# Designing an antibody Fv against GrlR

The target was the T3SS negative regulator GrlR from Xanthomonas euvesicatoria.

Target sequence: MNGIYSVDFIVSDVSDWGDGIITIYNGLFSGGDRAYTYHGRLSDEGGELKGKVIVRKWSAVTTSVHPGLDNYELDVSGTIVDGQLNFRGAVAGMPDLEIVGHLRTEILI

Starting Fv, numbered sequentially along each chain: VH: QVQLQESGPGLVKPSETLSLTCTVSGYSIIGSHAWGWIRQPPGKGLEWIGSISNSGNTRYNPSLKTRVTISVDTSKNQFSLKLSSVTAADTAVYYCARSRIRVSKTGPYGFFRIDIWGQGTMVTVSS VL: QSALTQPPSASGSPGQSVTISCTGTSSDVEYLNGVSWYQQHPGKAPKLMIYEASKRPSGVPDRFSGSKSGNTASLTVSGLQAEDEADYYCSSLAGIPVLVFGGGTKLTVL

The predicted pose of the binder on its target:
Amino acid sequence: MNGIYSVDFIVSDVSDWGDGIITIYNGLFSGGDRAYTYHGRLSDEGGELKGKVIVRKWSAVTTSVHPGLDNYELDVSGTIVDGQLNFRGAVAGMPDLEIVGHLRTEILI
Amino acid sequence: QVQLQESGPGLVKPSETLSLTCTVSGYSIIGSHAWGWIRQPPGKGLEWIGSISNSGNTRYNPSLKTRVTISVDTSKNQFSLKLSSVTAADTAVYYCARSRIRVSKTGPYGFFRIDIWGQGTMVTVSS
Amino acid sequence: QSALTQPPSASGSPGQSVTISCTGTSSDVEYLNGVSWYQQHPGKAPKLMIYEASKRPSGVPDRFSGSKSGNTASLTVSGLQAEDEADYYCSSLAGIPVLVFGGGTKLTVL
Repeated sequence: MNGIYSVDFIVSDVSDWGDGIITIYNGLFSGGDRAYTYHGRLSDEGGELKGKVIVRKWSAVTTSVHPGLDNYELDVSGTIVDGQLNFRGAVAGMPDLEIVGHLRTEILI
Repeated sequence: QVQLQESGPGLVKPSETLSLTCTVSGYSIIGSHAWGWIRQPPGKGLEWIGSISNSGNTRYNPSLKTRVTISVDTSKNQFSLKLSSVTAADTAVYYCARSRIRVSKTGPYGFFRIDIWGQGTMVTVSS
Repeated sequence: QSALTQPPSASGSPGQSVTISCTGTSSDVEYLNGVSWYQQHPGKAPKLMIYEASKRPSGVPDRFSGSKSGNTASLTVSGLQAEDEADYYCSSLAGIPVLVFGGGTKLTVL
């Protein structure tokens, strides 16, 4: 799983999406897009990846993907299908604010 | 009642830029929806051009993306399309649209629906 | 070369039922779970008839129904009426978010 990945995602009910770059190294997850940074830890439990991701706004380029949230935590889970990680996440404490997306390998490390 | 109305030149010369505006009435363009453009060549099917999200993120049809710009003017409650370097193949009816995205509660997939369409405006690319 | 394939035409007599199919390729099958259907009369903008495979917007008669089985989504029009004569398009995501339309089906009421 160590490598650099591109990510594409969509966000429920606010009709938003994004794309970014993510590094995974020994279960540590770091990345960002044009407006947010992502940091967290993922564990692999029998082919299912689970974890928490802290999302922080670093730029005023856009409004929040989740209105009123500049900093939040996602509960994420995902599975690998044909070398692509398909994931979903929800904002902790706000389960109706959900995302789904794909990670694609750019460079294996 | 939410209404979308396209405006712009009906005739564009080859190699120039097609430019259209959609005026939204009865609803704020800043909200929980995405906004986009679809086109239909005469006698042919629908083709998605691209969309802009409520936060200003764009996504374009891969076959067109080098030529497309979609932008929002929140002070006028409008969004726009620019399509550069047009040819006769770009002759079509152009629709602006309001869209909603949801994600599945049960699987790793999403839904994209267009719930409001403009009337459409014909754009002809000709010398 | 749409990722969604529809028959070019369908027909039925008043009062009958007609089903229009929308079939994805195997590489795009995951996106058929969220198919939308649009009705377009000549010279008019499309109108949303079905979304999320089987849901109807407010104001769409319940004689329009949607379903999905395997790699095929279906729109069924029961109790066929003259005003149902139109072009019908299916649509779904083919990427995140990349929207695609089927080629369209002309429905004729005999």

Every structure and outcome here is a computed prediction, and none was measured in a laboratory.

Trial 1. The mutations were heavy-chain Arg59→Lys and Pro108→Tyr. Arg59 had packed on target Trp17 and formed a salt bridge with target Asp19, while Pro108 lay against target Asn86. With this pair, predicted binding improved, and both were kept. Lys59 still packed on Trp17, though without the salt bridge in this structure. Tyr108 spread across target Asn86, Phe87 and Arg88, and its broad ring may have outweighed the lost charge pairing.

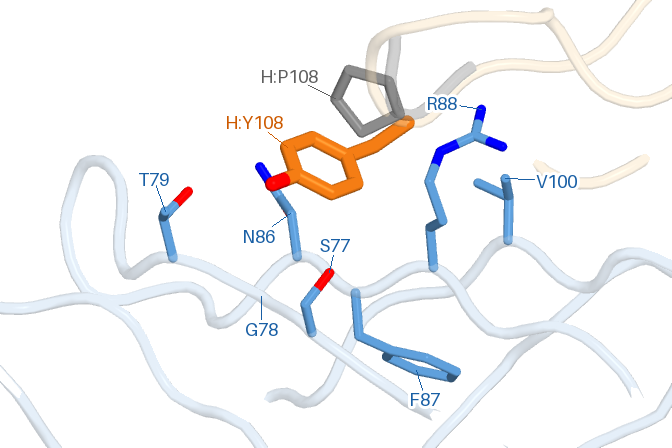
Heavy-chain Pro108→Tyr near target Asn86, Phe87 and Arg88, with the old side chain gray, the new one orange and target residues blue. In every panel, a dashed line is a polar contact in that particular model; the text follows the consensus of the predictions, so the two can differ.

Trial 2. Next came heavy-chain Ser32→Gly and Asn54→His. The backbone of Ser32 had hydrogen-bonded to target Ser15, and Asn54 had packed on target Val14 and bonded to its backbone. Binding rose, per the model, and both mutations were carried forward. His54 kept the hold on Val14 and added a hydrogen bond to target Asp16. Gly32 only grazed Val14, but its flexibility may have allowed a new backbone bond between heavy-chain His33 and Val14.

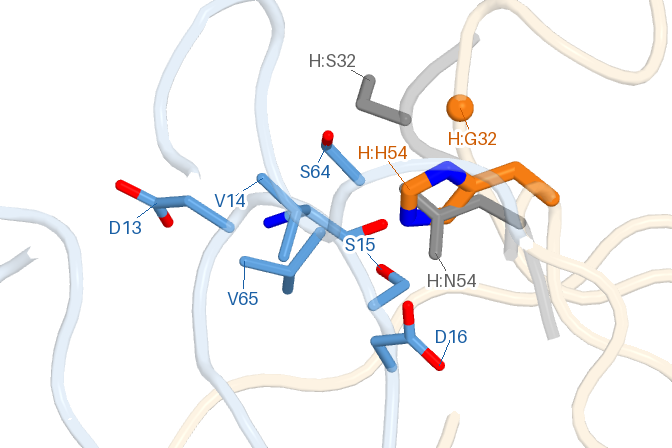
Heavy-chain Asn54→His and Ser32→Gly beside target Val14, Ser15 and Asp16.

Trial 3. Heavy-chain Ala34→Gln and Ser51→Thr replaced two small residues that packed on target Trp17. The model estimated that they greatly diminished binding. Gln34 hydrogen-bonded to Trp17 and the target Ser15 backbone, but Thr51 made no lasting contact, and heavy-chain Ser53 no longer packed on the target. The new bonds apparently could not make up for a disturbed fit around the tryptophan.

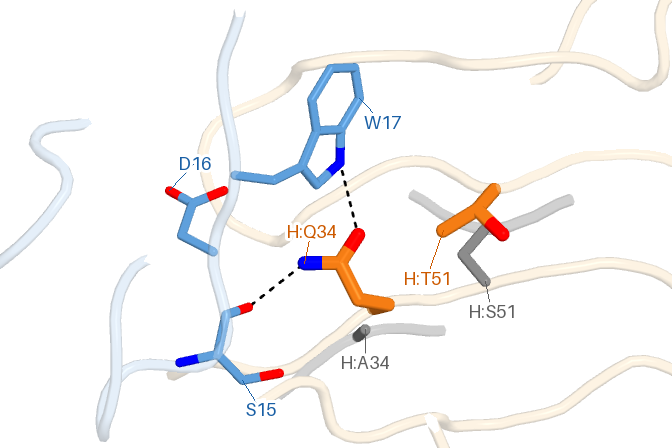
Heavy-chain Ala34→Gln and Ser51→Thr near target Ser15, Asp16 and Trp17.

Trial 4. This trial combined heavy-chain Asn57→Asp and Tyr108→Asp. Asn57 had packed on target Trp17 and hydrogen-bonded to its backbone and to target Asp16 and Arg34; Tyr108 had covered target Gly78 and Asn86 through Arg88. Carrying both aspartates, the modelled complex appeared far less stable than the best design so far. No reliable binding arrangement emerged, so repulsion from Asp16 and loss of the ring's packing are only plausible explanations.

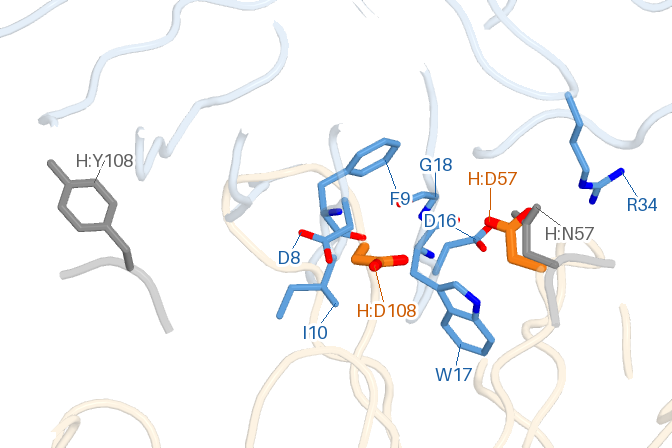
Heavy-chain Tyr108→Asp and Asn57→Asp, overlaid on the earlier design's pose, with target Asp16, Trp17 and Arg34.

Trial 5. The mutations were heavy-chain Ser55→Ala and light-chain Tyr31→Glu. Ser55 had hydrogen-bonded to target Asp16 and Arg34 and packed on target Thr63; Tyr31 had only brushed target His102. With these changes, predicted binding improved, and both were kept. Ala55 formed a backbone-to-backbone bond with Thr63, Glu31 had no consistent contact, and heavy-chain Arg100 gained a salt bridge to target Asp13. Bonds to Asp16 from Ser55 and heavy-chain His54 were lost, so the gain may reflect a resettling of the loops.

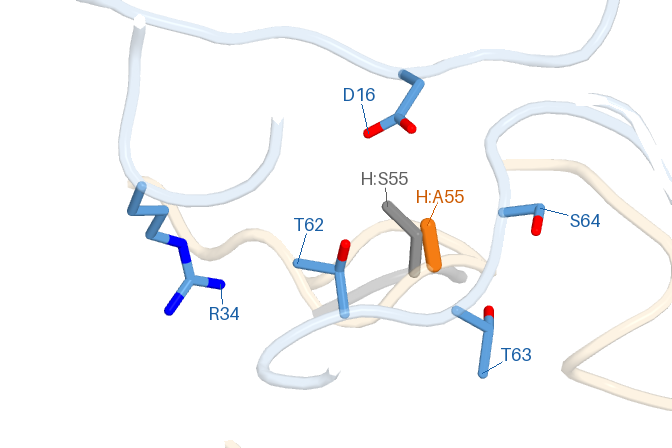
Heavy-chain Ser55→Ala near target Asp16, Arg34 and Thr63.

Trial 6. Heavy-chain Asn57→Asp, at the residue bonding to target Asp16, Trp17 and Arg34, was now paired with heavy-chain Tyr109→Lys, at a residue skimming target Val100. Binding dropped sharply, per the model, which could not place the Fv with confidence. Asp57 was shared with trial 4, making it the likelier cause: aspartate lacks asparagine's amide donor and would put a negative charge beside Asp16.

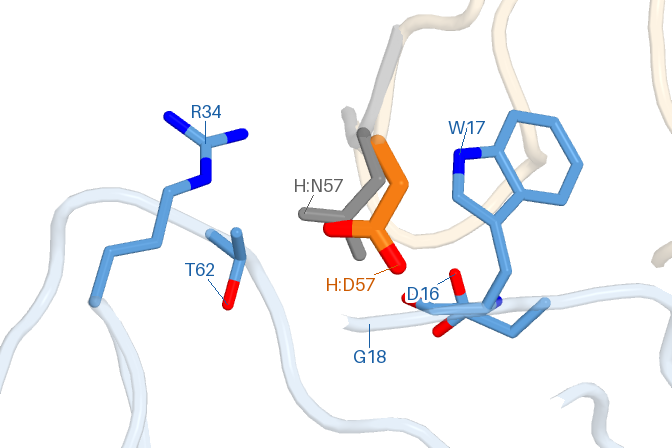
Heavy-chain Asn57→Asp, overlaid on the earlier design's pose, near target Asp16, Trp17 and Arg34.

Trial 7. Heavy-chain Tyr108→Pro, at the ring covering target Gly78 and Asn86 through Arg88, came with light-chain Leu32→Phe, at a position with no regular contact. The model estimated that the pair greatly diminished binding. Pro108 reached only Asn86, Phe32 stayed clear of the target, and nearby heavy-chain backbone bonds to target Ser12 and Arg88 disappeared. This supported the idea that tyrosine had helped in trial 1.

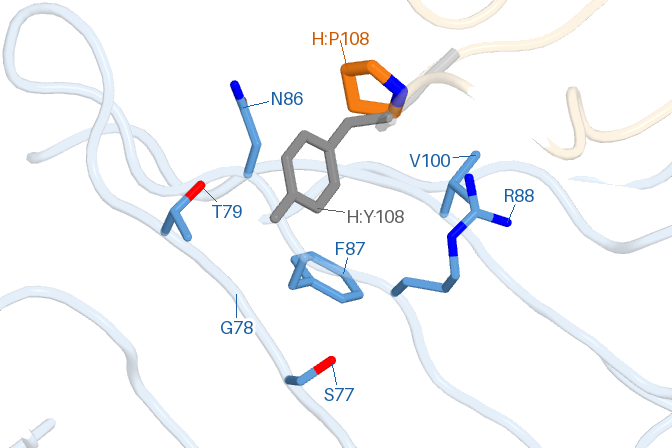
Heavy-chain Tyr108→Pro against target Gly78, Asn86, Phe87 and Arg88.

Trial 8. The mutations were heavy-chain Lys105→Asp and light-chain Pro97→Trp. The Lys105 backbone had bonded to target Arg88, and Pro97 had packed on target Trp17. Carrying them, the predicted complex appeared much less stable than the best design so far. Asp105 kept the backbone bond and Trp97 touched target Ile10 as well as Trp17, but the Ala55 and Arg100 interactions gained in trial 5 vanished. The bulky ring or the reversed charge may have shifted the Fv.

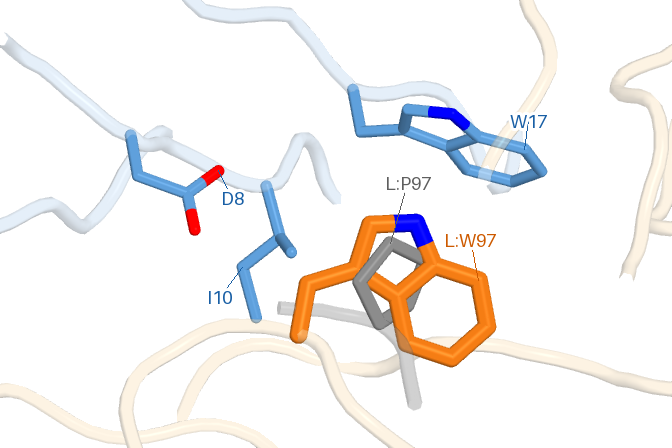
Light-chain Pro97→Trp near target Asp8, Ile10 and Trp17.

Trial 9. Heavy-chain Ala34→Thr and Arg102→Thr altered a residue packing on target Trp17 and one forming a salt bridge with target Asp13. With both threonines, predicted binding weakened greatly. Thr102 lost the bridge and merely grazed target Ile10 and Ser12. Thr34 kept its packing and bonded to the target Ser15 backbone, but, as in trial 3, the bond from heavy-chain His33 to target Val14 was lost. Either the missing charge or crowding at position 34 could explain the result.

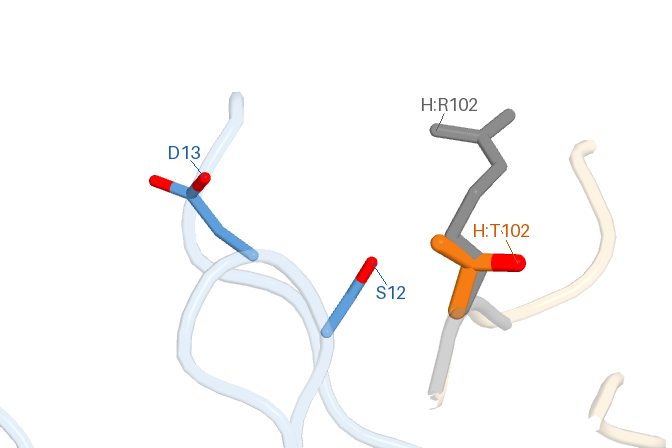
Heavy-chain Arg102→Thr beside target Ser12 and Asp13.

Trial 10. Heavy-chain Thr58→Asp and Lys105→Tyr changed residues whose backbones bonded to target Trp17 and Arg88, respectively. Binding fell steeply, per the model, and no trustworthy placement was found. Backbone bonds need no particular side chain, so the earlier contacts did not explain the loss.

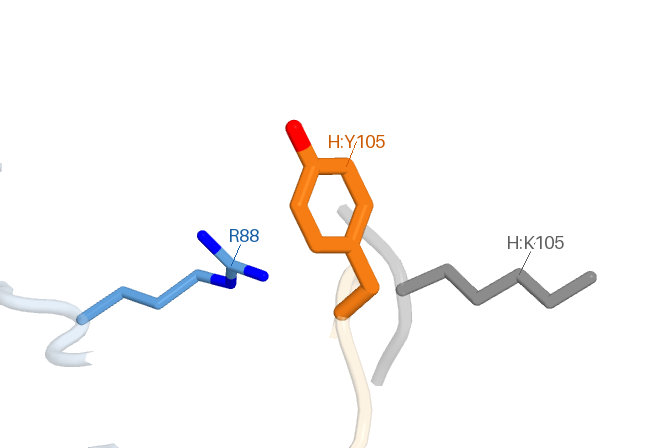
Heavy-chain Lys105→Tyr near target Arg88.

Trial 11. The mutations were heavy-chain Ser104→Glu and Tyr108→Ser. The Ser104 backbone had bonded to target Arg88, at the edge of the patch under Tyr108. The model estimated that binding was greatly diminished. Glu104 kept that bond but formed no salt bridge with Arg88, while Ser108 only brushed target Asn86, Val100 and His102. Serine, like proline, was probably too small to cover the patch.

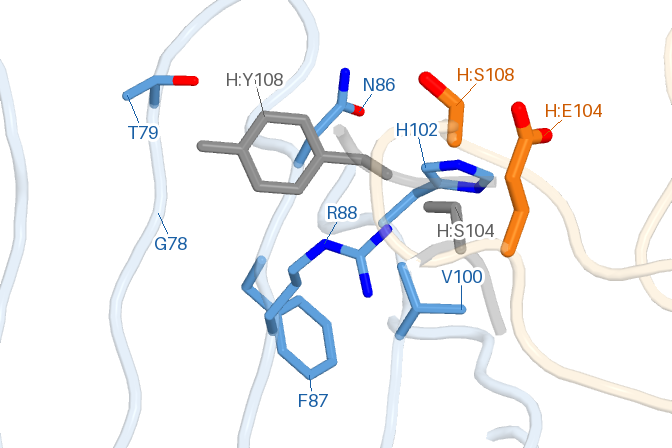
Heavy-chain Tyr108→Ser and Ser104→Glu near target Asn86, Arg88, Val100 and His102.

Trial 12. Heavy-chain Ser51→Tyr and Ile101→Ala changed two neighbors of target Trp17; Ile101 had also packed on target Ile10 and Ser15. Carrying this pair, the modelled complex appeared less stable than the best design so far. Tyr51 packed on Trp17, while Ala101 retained only its contacts with Ser15. Heavy-chain Phe112 now touched Ile10 and Trp17, perhaps partly replacing the lost hydrophobic packing.

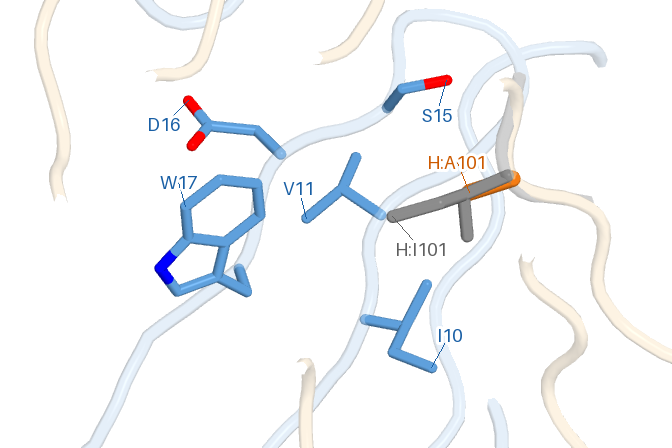
Heavy-chain Ile101→Ala among target Ile10, Ser15 and Trp17.

Trial 13. Heavy-chain Ile101→Val shortened the side chain resting on target Ile10, Ser15 and Trp17, and heavy-chain Tyr108→Pro removed the ring from target Asn86 through Arg88. With these mutations, predicted binding weakened greatly, and the Fv's position was uncertain. Pro108 had accompanied a large loss in trial 7, whereas the smaller Ala101 had accompanied a milder one, so proline seemed the likelier cause.

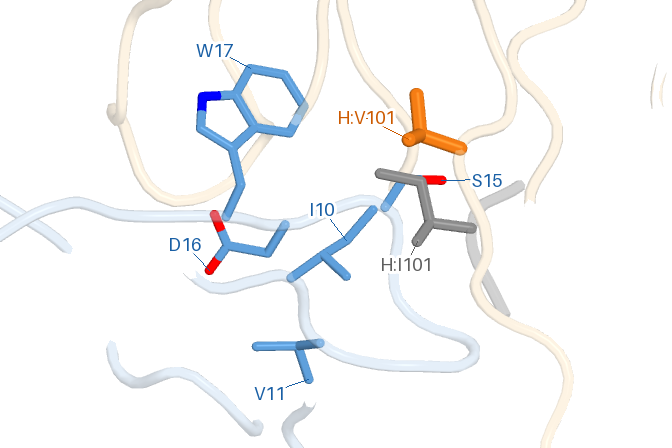
Heavy-chain Ile101→Val near target Ile10, Ser15 and Trp17.

Trial 14. The mutations were heavy-chain Lys59→Arg and light-chain Ile96→Lys. In the best design so far, Lys59 packed on target Trp17 and formed a salt bridge with target Asp19; Ile96 packed on target Asp8, Phe9, Ile10 and His102. Binding dropped heavily, per the model, which gave no dependable arrangement. Arginine had made the same contacts in the starting design, so suspicion fell on placing a charged lysine against a partly hydrophobic patch.

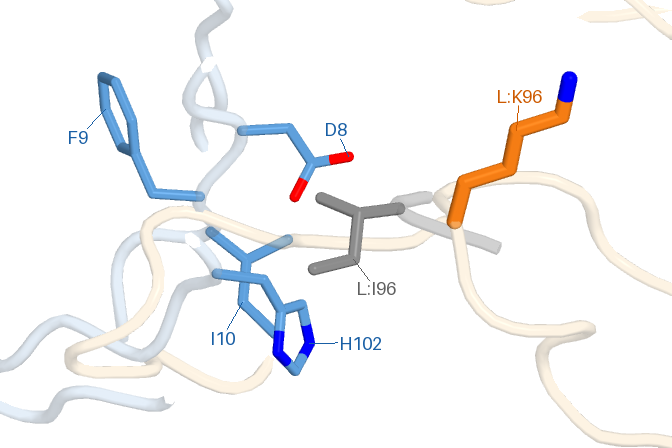
Light-chain Ile96→Lys, overlaid on the earlier design's pose, near target Asp8, Phe9, Ile10 and His102.

Trial 15. Heavy-chain Arg100→Tyr replaced a salt-bridge partner of target Asp13, and heavy-chain Tyr109→Leu replaced a residue skimming target Val100. The model estimated that they diminished binding. Leu109 remained peripheral, while Tyr100 packed on Asp13 and bonded to its backbone. Despite new backbone bonds to target Ser12 and Ser15, contacts with target Val14 and Thr63 were lost. A neutral ring seemed an incomplete substitute for the positive charge.

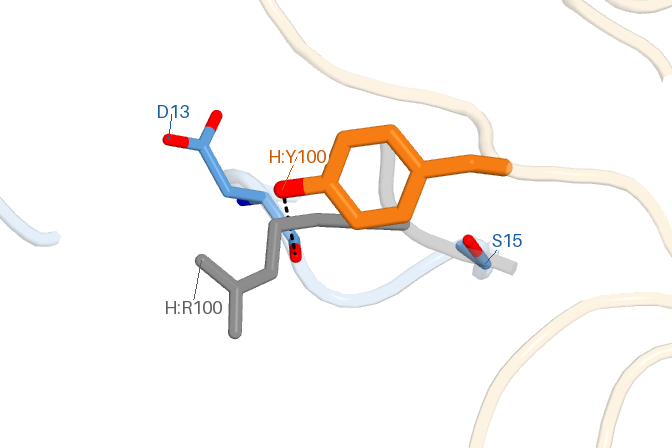
Heavy-chain Arg100→Tyr beside target Asp13 and Ser15.

Trial 16. Heavy-chain Ser51→Gln and Tyr109→Arg changed residues that packed on target Trp17 and grazed target Val100, respectively. Carrying both, the predicted complex appeared far less stable than the best design so far. The new side chains made much the same contacts, although heavy-chain Arg102 stopped packing on target Asp13 and heavy-chain Lys105 lost its bond to target Arg88. These modest shifts did not readily explain so large a loss.

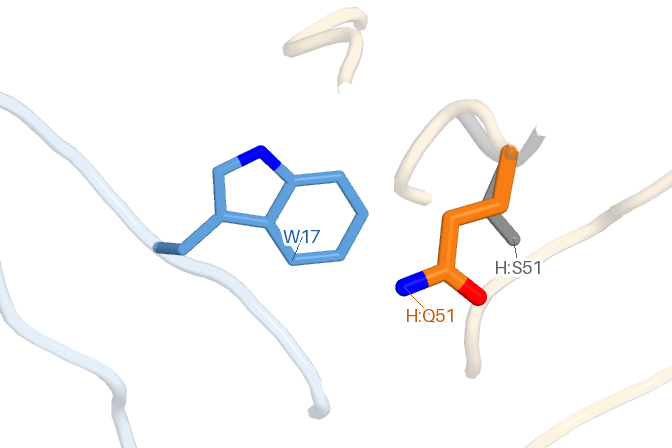
Heavy-chain Ser51→Gln next to target Trp17.

Trial 17. The mutations were heavy-chain Ala55→Ser and Arg100→Asp. The Ala55 backbone had bonded to target Thr63, and Arg100 had paired with target Asp13. With these changes, predicted binding weakened greatly. Ser55 regained its bond to target Asp16 and packed on Thr63, while Asp100 lost the salt bridge and only brushed target Ser15. Serine had served in earlier designs, so repulsion between Asp100 and Asp13 was the more probable cause.

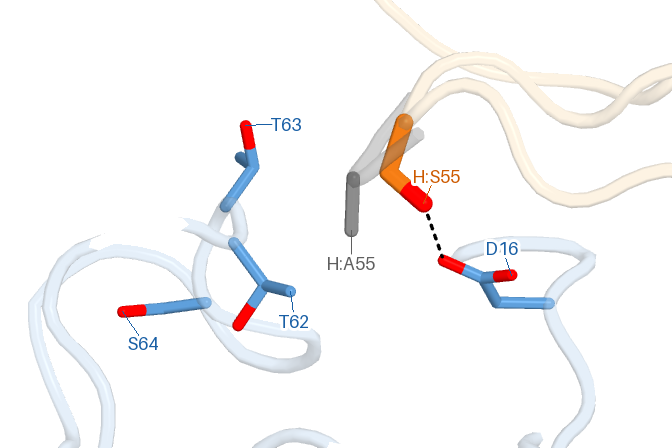
Heavy-chain Ala55→Ser near target Asp16 and Thr63.

The best design overall came from trial 5 and carried heavy-chain Ser32→Gly, Asn54→His, Ser55→Ala, Arg59→Lys and Pro108→Tyr, with light-chain Tyr31→Glu. It was predicted to bind far better than the starting Fv, through a confidently modelled interface.

Final sequence: VH: QVQLQESGPGLVKPSETLSLTCTVSGYSIIGGHAWGWIRQPPGKGLEWIGSISHAGNTKYNPSLKTRVTISVDTSKNQFSLKLSSVTAADTAVYYCARSRIRVSKTGYYGFFRIDIWGQGTMVTVSS VL: QSALTQPPSASGSPGQSVTISCTGTSSDVEELNGVSWYQQHPGKAPKLMIYEASKRPSGVPDRFSGSKSGNTASLTVSGLQAEDEADYYCSSLAGIPVLVFGGGTKLTVL

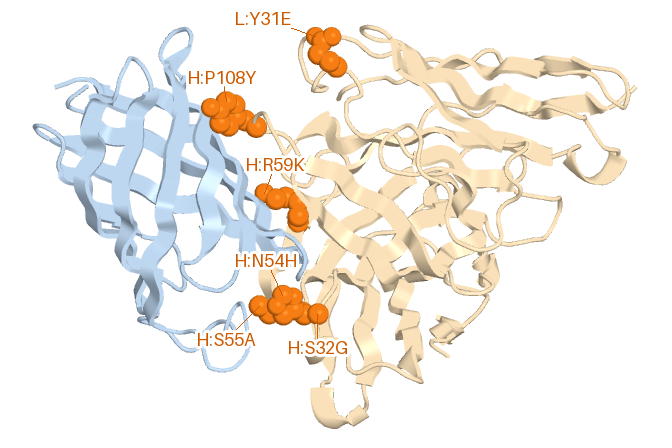
The final complex, with the target pale blue, the binder pale orange and side chains that differ from the start as orange spheres.

Because mutations came in pairs, preferences at single positions remain inferences. The predictions favored close packing around target Trp17 and Ile10, supplied by heavy-chain Ala34, Ser51, Ile101 and Val103 and light-chain Ile96 and Pro97. They also favored a broad aromatic side chain at heavy-chain 108, lying across target Gly78 and Asn86 through Arg88.

On the polar side, the predictions favored positive residues at heavy-chain 100 and 102 for target Asp13, and at heavy-chain 59 for target Asp19. Target Asp16 and Arg34 suited the neutral amide of heavy-chain Asn57, while heavy-chain His54 and Ala55 fitted against target Val14 and Thr63.

The changes to avoid, by these predictions, were acidic residues at the heavy-chain contacts, especially 57 and 100; a charge at light-chain 96; smaller side chains at heavy-chain 101 or 108; and replacement of the compact residues around target Trp17, even when this added a hydrogen bond.